An acidic helix beside a strand edge poses a mixed chemical problem: a binder has to compensate the carboxylates it takes out of water, satisfy exposed backbone groups and cover the nonpolar side chains between them. Such is the site on this target, a NifU family protein from a Nitrososphaeria archaeon, and the binder is a nanobody. All structures and binding effects described here are inferred by computation, not observed in experiments.

Target sequence: MNPISLRTGMRLEEAVEKAIEEYNKYRGAVAEAKLLSINGDEVLLEISGTLCHTCGFVDYLEDFVYEMERVTSDYVASLKNYEQVGDNKFTVKYEVKKVKF

Starting nanobody: QVQLQESGGGLVQAGGSLRLSCAASGRGFDRYRYGWYRQAPGKEREFVATILVLSRAYYADSVKGRFTISRDNAKNTVYLQMNSLKPEDTAVYYCAAVRGGQLRDGYDESDFSYWGQGTQVTVSS

Co-folded model of the target and the binder:
Amino acid sequence: MNPISLRTGMRLEEAVEKAIEEYNKYRGAVAEAKLLSINGDEVLLEISGTLCHTCGFVDYLEDFVYEMERVTSDYVASLKNYEQVGDNKFTVKYEVKKVKF
Amino acid sequence: QVQLQESGGGLVQAGGSLRLSCAASGRGFDRYRYGWYRQAPGKEREFVATILVLSRAYYADSVKGRFTISRDNAKNTVYLQMNSLKPEDTAVYYCAAVRGGQLRDGYDESDFSYWGQGTQVTVSS
Repeated sequence: MNPISLRTGMRLEEAVEKAIEEYNKYRGAVAEAKLLSINGDEVLLEISGTLCHTCGFVDYLEDFVYEMERVTSDYVASLKNYEQVGDNKFTVKYEVKKVKF
Repeated sequence: QVQLQESGGGLVQAGGSLRLSCAASGRGFDRYRYGWYRQAPGKEREFVATILVLSRAYYADSVKGRFTISRDNAKNTVYLQMNSLKPEDTAVYYCAAVRGGQLRDGYDESDFSYWGQGTQVTVSS
């Protein structure tokens, strides 16, 4: 048995950077995430690519939440809102809170 | 967009085990988070367990080590394995679901969009 080790003490910034790294691994030109800011519980990303021309683009925006789940047990993210700010670009706001279970 | 039906409740003696099932219908089972809540007579509904899209699970302190939540994406079913049952576990158990990007902290019942009808679990001493 190889239990998955829970990561404790990980900083929010480190978790977000790892989640962005995972996000960008396999989405090619469809979606690429870049960090714009972290302010308290708020994480702002730029997500760009051909996703802007697909019917299922919200799934790509939600995927950052899932990459956060993959890289940390200390934080849970949720999609707060988004705005298309260019032909190939969203600004996306996530709320990321420390787990208190 | 998802309908939930619990099953597996019943009467069991203290120290026993039960497995609850929550059958989900609708599209996109694998992109939902699920939870189990319970409500004893005269009490508020309380959080039991939740399972996220990638199967990371969280538990109320009162059930840690005794209960296990799991999901089977091939069968569109969520399970709650309950071991070492105590009389205080007696309640109606509800399955709940929300789209995976919307759950904020994992145990606020207001975060869930869809609820089952509940299944009674009774633990006798």

Residues are numbered sequentially along each chain, not by an antibody scheme. Each step mutates the current lead, meaning the best nanobody so far.

Step 1 makes R31K in CDR1. Arg31 forms salt bridges with target Asp59, Glu62 and Asp63, hydrogen-bonds to the Asp59 backbone and rests against Asp59 and Tyr66. Against the target, the R31K variant is predicted to perform worse than the current lead. It cannot be placed reliably on the target. Charge is conserved, so the likely loss is the broad guanidinium group, which spans neighbouring carboxylates better than an amine.

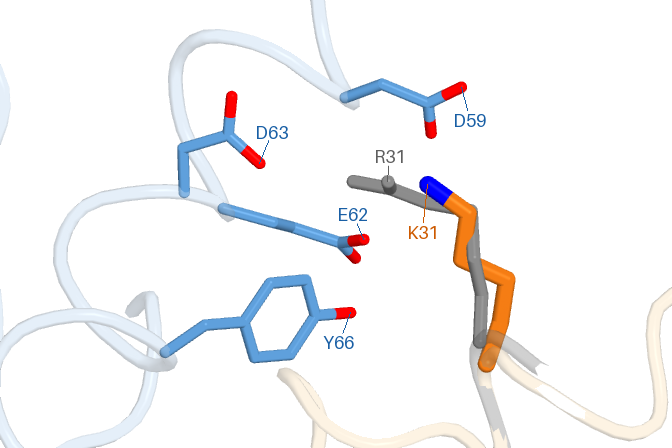
R31K beside target Asp59, Glu62, Asp63 and Tyr66, with the old side chain gray, the new one orange and target residues blue. Only one of the repeated predictions is pictured each time, with dashes for its possible hydrogen bonds; the text goes by what most predictions agree on, which may be fewer bonds.

Step 2 pairs R56N in CDR2 with D111Y in CDR3. Arg56 makes backbone hydrogen bonds with target Glu69 and lies against Glu69 and Ser73, while Asp111 has no lasting contact. Under these mutations, modelled binding to the target is worse. No dependable binding geometry emerges, and neither mutation can be blamed alone.

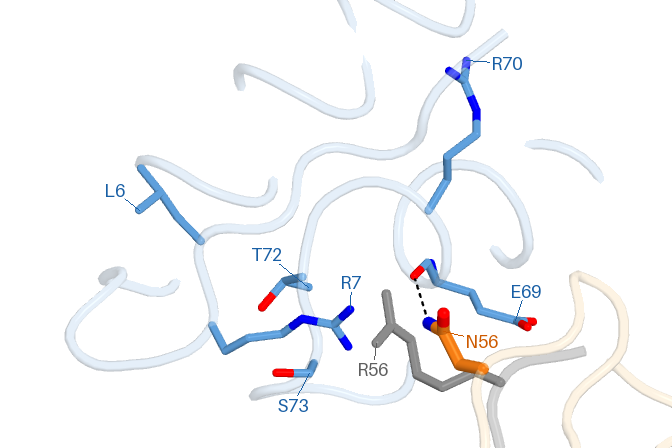
R56N near target Glu69, Arg70, Thr72 and Ser73.

Step 3 introduces L54K in CDR2. Leu54 hydrogen-bonds through its backbone to target Glu69 and leans on Glu69 and Arg70. Our model suggests that L54K hinders recognition of the target. The variant's placement is uncertain, but a positive charge beside target Arg70 is plausibly a poor substitute for a branched hydrocarbon.

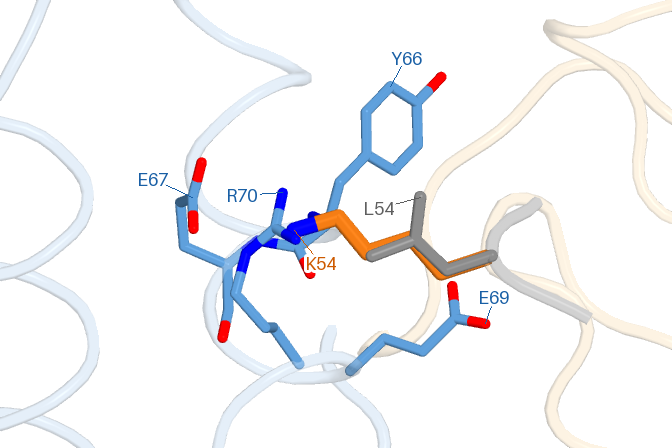
L54K overlaid on the earlier design's pose, with target Tyr66, Glu67, Glu69 and Arg70.

Step 4 combines S55G and R56N in CDR2. Both original residues bond through their backbones to target Glu69, and Arg56 also touches target Ser73. With both mutations assessed, the binder is predicted to outperform the current lead, and the pair is carried forward. Gly55 and Asn56 keep the hydrogen bonds, while position 56 gives up Ser73, so the contacts do not explain the gain. Glycine may ease the turn of the loop, but it is not tested alone.

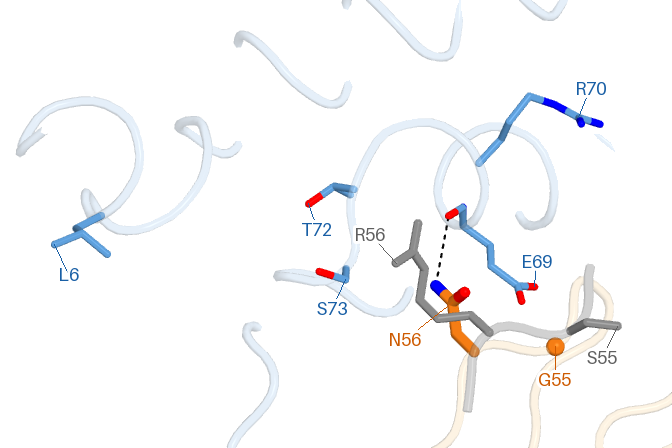
S55G and R56N near target Glu69, Arg70, Thr72 and Ser73.

Step 5 makes L54F and the reversion N56R. Leu54 and Asn56 both touch and hydrogen-bond to target Glu69, and Leu54 also meets target Arg70. Against the target, this variant is computed to perform worse than the current lead. Phe54 sits on target Tyr66 and Arg70, while Arg56 bonds to the target backbone at Glu69 and Thr72. Binder Arg33 gains a salt bridge to Glu69, but positions 54 to 56 lose their own backbone bonds to it, suggesting a displaced loop.

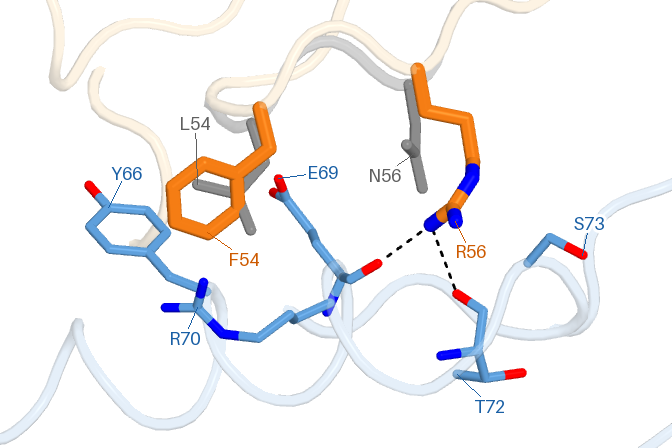
L54F and N56R with target Tyr66, Glu69, Arg70, Thr72 and Ser73.

Step 6 tries N56L. Asn56 lies against target Glu69 and hydrogen-bonds to its backbone. Under N56L, predicted binding to the target is far worse. The complex is too uncertain to read. Leucine is close to asparagine in size but lacks its amide, which points to a need for polarity here.

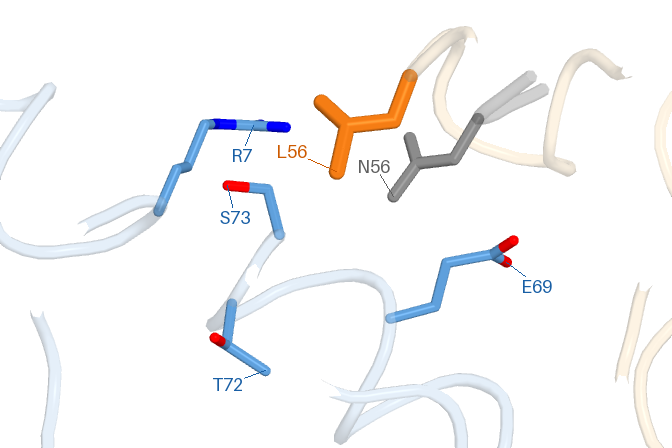
N56L with target Arg7, Glu69, Thr72 and Ser73.

Step 7 makes Y58W in CDR2. Tyr58 hydrogen-bonds to the backbone of target Ser73 and covers target Val76, Val99 and Phe101. Our model suggests that Y58W severely hinders recognition of the target. No trustworthy arrangement is found. Tryptophan lacks the hydroxyl, and its larger ring may not fit.

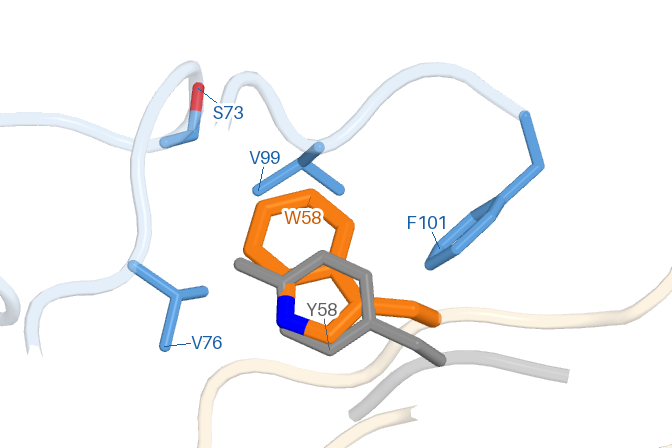
Y58W among target Ser73, Val76, Val99 and Phe101.

Step 8 reverses a CDR3 charge with R104E. Arg104 has no persistent partner on the target. On assessment, the R104E binder is expected to outperform the current lead, and replaces it. Glu104 only grazes target Lys80, and binder Tyr107 loses contact with target Lys100. Exchanging repulsion for attraction near Lys80 could account for the gain, since charges act without close packing.

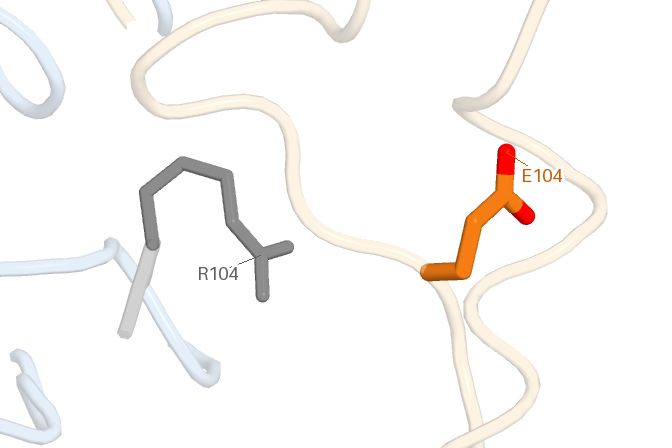
R104E, with the old binder overlaid on the new pose and no target residue near enough to draw.

Step 9 tries Y58H. In the current lead, Tyr58 bonds to the backbone of target Ser73 and rests on target Val99 and Phe101. Against the target, the Y58H variant is predicted to perform worse than the current lead. His58 retains only Val99. Taken with the tryptophan result, this suggests that tyrosine's particular reach and hydroxyl matter more than aromaticity alone.

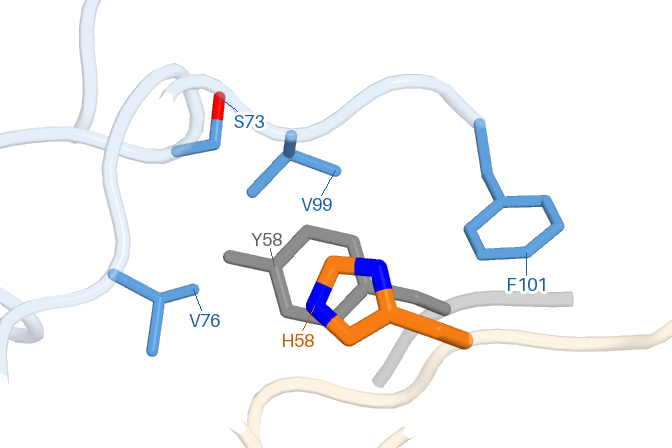
Y58H among target Ser73, Val76, Val99 and Phe101.

Step 10 adds side chains to CDR3 with G100M and G106V. Neither glycine touches the target consistently. Under these mutations, computed binding to the target is far better, and both are kept. Met100 lies across target Glu62, Val65 and Tyr66, and Val106 meets target Val76. Among other shifts, binder Arg33 trades its bond to the target Ala77 backbone for a salt bridge with Glu69, and binder Tyr107 regains target Lys100. Newly buried nonpolar surface probably drives the gain, though each mutation's share is unknown.

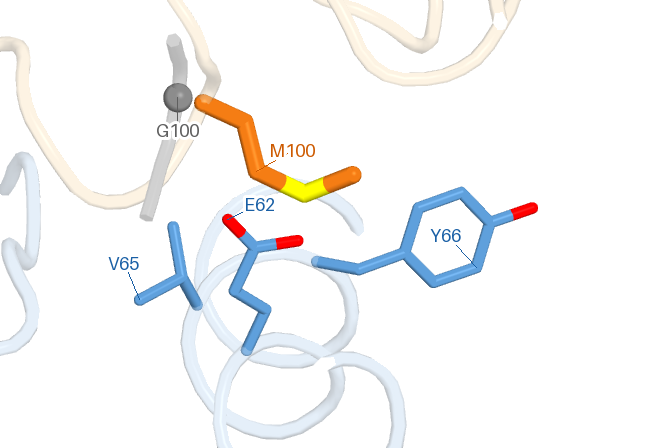
G100M beside target Glu62, Val65 and Tyr66.

Step 11 makes L54T. Leu54 now touches target Tyr66, Glu69 and Arg70, and its backbone bonds to Glu69. Our model suggests that L54T strongly hinders recognition of the target. Thr54 has the same neighbours but loses the hydrogen bond, and binder Tyr107 leaves target Val99. A short side chain branching next to the backbone may not support the loop shape that leucine does.

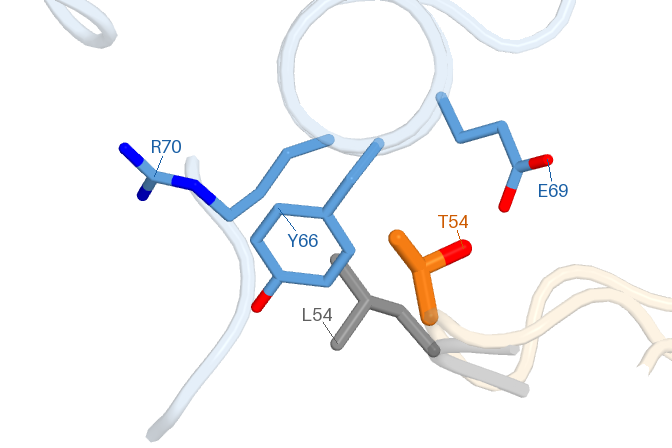
L54T beside target Tyr66, Glu69 and Arg70.

Step 12 introduces R31Y. Arg31 still bridges target Asp59, Glu62 and Asp63 and bonds to the Asp59 backbone. With R31Y assessed, the binder is predicted to underperform the current lead by a wide margin. Tyr31 finds no stable contact. As with lysine, the acidic cluster appears to miss the combined charge and hydrogen bonding of arginine.

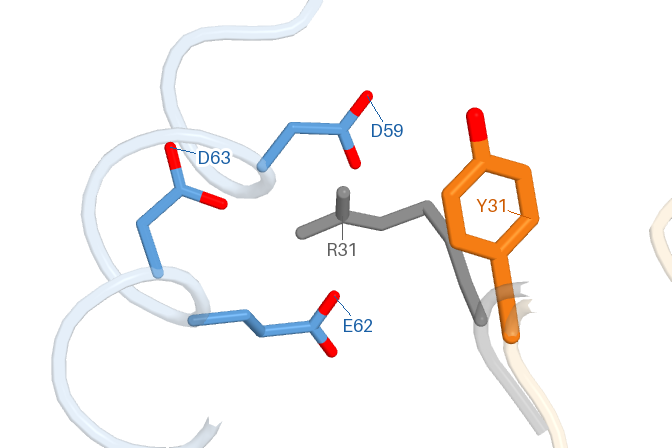
R31Y beside target Asp59, Glu62 and Asp63.

Step 13 makes L52R in CDR2, where Leu52 rests against target Glu69. Against the target, the L52R variant performs far worse in the model than the current lead. Arg52 touches Glu69 without forming a salt bridge. Some contacts appear elsewhere, but binder Met100 loses target Val65. A bulky, unpaired charge in the interface is the likely cost.

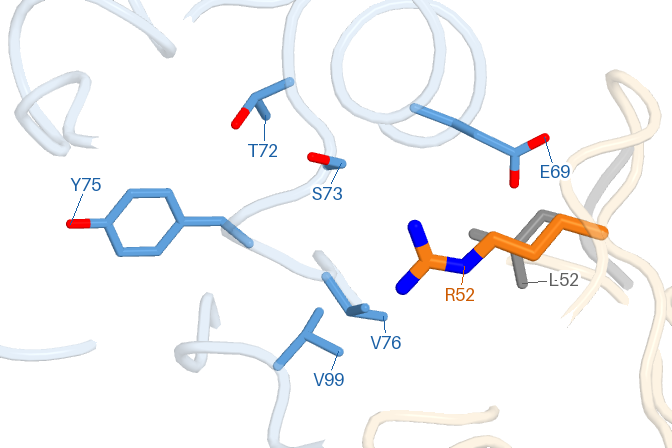
L52R with target Glu69, Thr72, Ser73, Tyr75, Val76 and Val99.

Step 14 combines L103Y and Y107L in CDR3. Leu103 skims target Val76, Ala77 and Ser78, while Tyr107 lies along target Val99, Lys100 and Phe101. Under this pair, predicted binding to the target is far worse. Tyr103 merely brushes Ser78, Leu107 holds only Phe101, and contacts around target Glu69 rearrange. Reduced coverage of the target's C-terminal segment may be responsible, but the two effects cannot be separated.

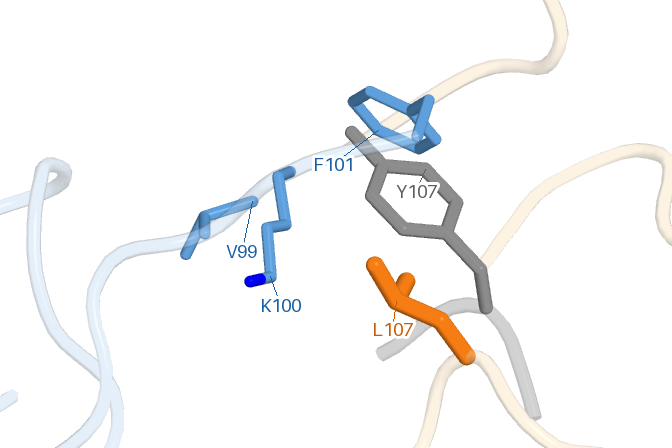
Y107L beside target Val99, Lys100 and Phe101.

Step 15 pairs L54F with G101L in CDR3. Leu54 sits on target Tyr66, Glu69 and Arg70, and Gly101 makes a backbone-to-backbone hydrogen bond with target Leu79. Our model suggests that the pair greatly hinders recognition of the target. No reliable complex results. Phenylalanine may displace CDR2, or leucine may crowd the backbone pairing, but neither is isolated.

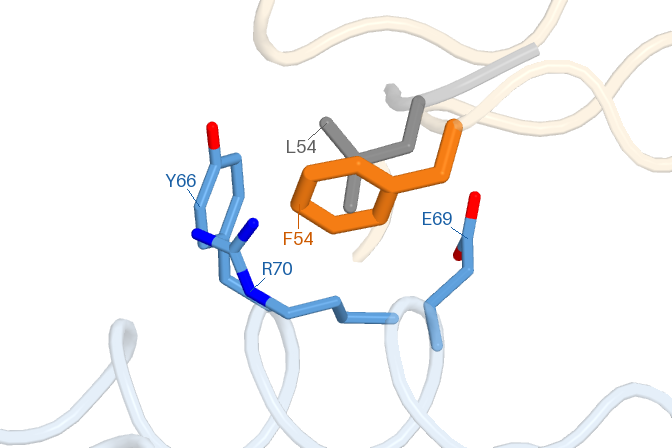
L54F beside target Tyr66, Glu69 and Arg70.

Step 16 tries E104Y. Glu104 now forms a salt bridge with target Lys80, while lying near the like charge of target Glu95. On assessment, the E104Y binder is expected to underperform the current lead. Tyr104 settles against target Ser78, and binder Gly55 regains a backbone bond to target Glu69. These apparently do not repay the lost ion pair.

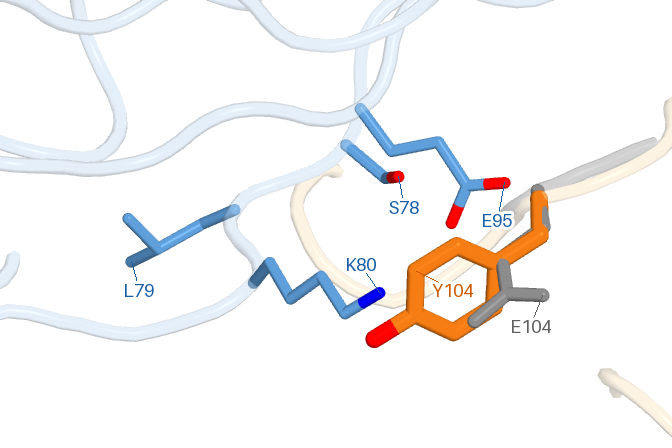
E104Y with target Ser78, Leu79, Lys80 and Glu95.

Step 17 makes L54H and E104D. Leu54 contacts the target helix, with its backbone bonded to Glu69, and Glu104 pairs with target Lys80. Against the target, this variant is predicted to perform far worse than the current lead. His54 keeps its neighbours but bonds to the backbone of target Tyr66 in place of Glu69. Asp104 has no lasting contact, probably because it is too short to reach Lys80. Either change could contribute.

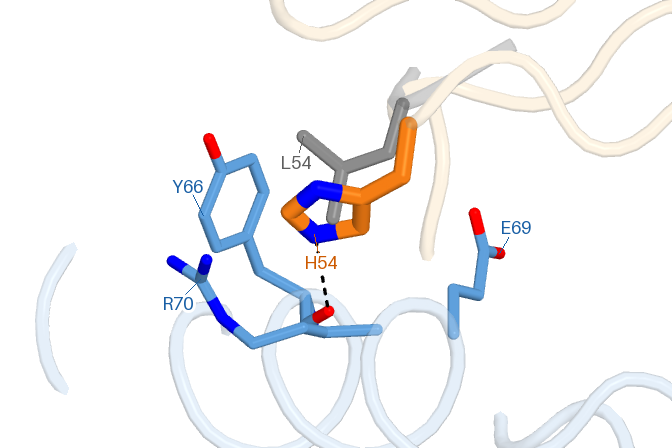
L54H beside target Tyr66, Glu69 and Arg70.

Step 18 introduces R33H in CDR1, where Arg33 forms a salt bridge with target Glu69. Under R33H, modelled binding to the target is better, and the mutation is carried forward. His33 hardly reaches Glu69, but the backbones of binder Gly55 and Asn56 recover their bonds to it, and Asn56 rests against it again. Arginine may have been competing with CDR2 for this glutamate.

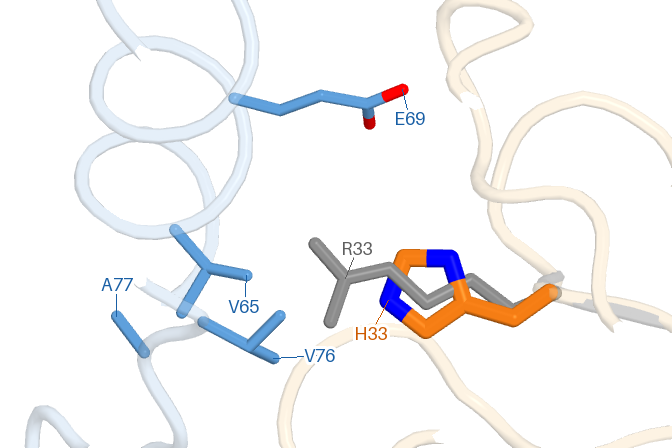
R33H with target Val65, Glu69, Val76 and Ala77.

Step 19 combines L52P and Y107F. Leu52 touches target Glu69, and Tyr107 touches target Val99 and Lys100. Our model suggests that these mutations sharply hinder recognition of the target. Pro52 stays on Glu69 and Phe107 loses Lys100, while binder Asn56 adds a hydrogen bond to Glu69 and binder Tyr58 reaches target Phe101. The contacts do not explain so large a drop; backbone strain from proline or the missing hydroxyl might.

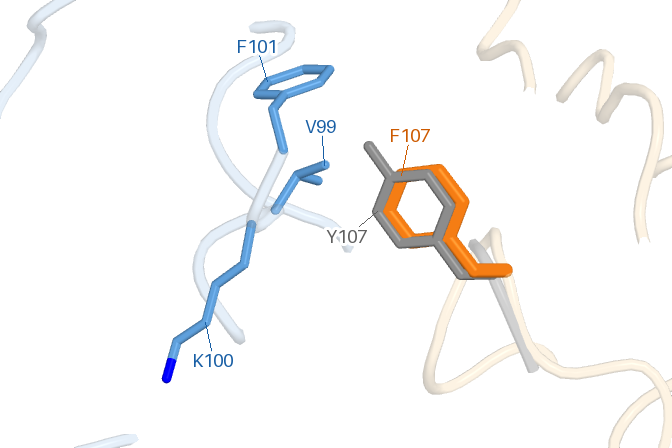
Y107F beside target Val99, Lys100 and Phe101.

The best design overall is the lead from step 18, carrying R33H, S55G, R56N, G100M, R104E and G106V. It is predicted to bind far better than the starting nanobody, and its interface is modelled with confidence.

Final nanobody: QVQLQESGGGLVQAGGSLRLSCAASGRGFDRYHYGWYRQAPGKEREFVATILVLGNAYYADSVKGRFTISRDNAKNTVYLQMNSLKPEDTAVYYCAAVRMGQLEDVYDESDFSYWGQGTQVTVSS

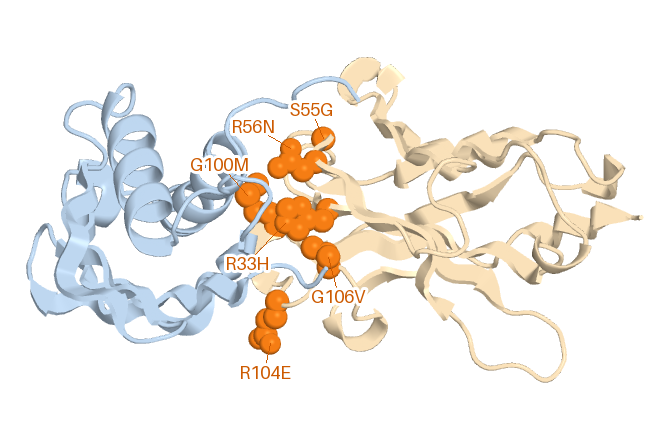
The whole final complex, with the target pale blue, the binder pale orange and side chains that differ from the start as orange spheres.

The predictions favor a binder that treats the target's acids in different ways. The cluster of Asp59, Glu62 and Asp63 suits arginine at binder position 31, supported by Arg99, and neither lysine nor tyrosine substitutes at 31. Target Glu69 seems better served by the CDR2 backbone from Val53 to Asn56, with leucines at 52 and 54, glycine and asparagine at 55 and 56, and histidine in preference to arginine at 33.

Around this polar core, the predictions favor nonpolar side chains at binder positions 100 and 106, introduced together, covering target Val65, Tyr66 and Val76. Binder Gly101 pairs with the target Leu79 backbone, a full-length glutamate at 104 reaches target Lys80, and tyrosines at 58 and 107 cover the region around target Val99. The changes to avoid, by the same predictions, are charged or polar replacements for the CDR2 leucines, leucine at 56, a different ring at 58, and those likely to pull the CDR2 backbone away from target Glu69.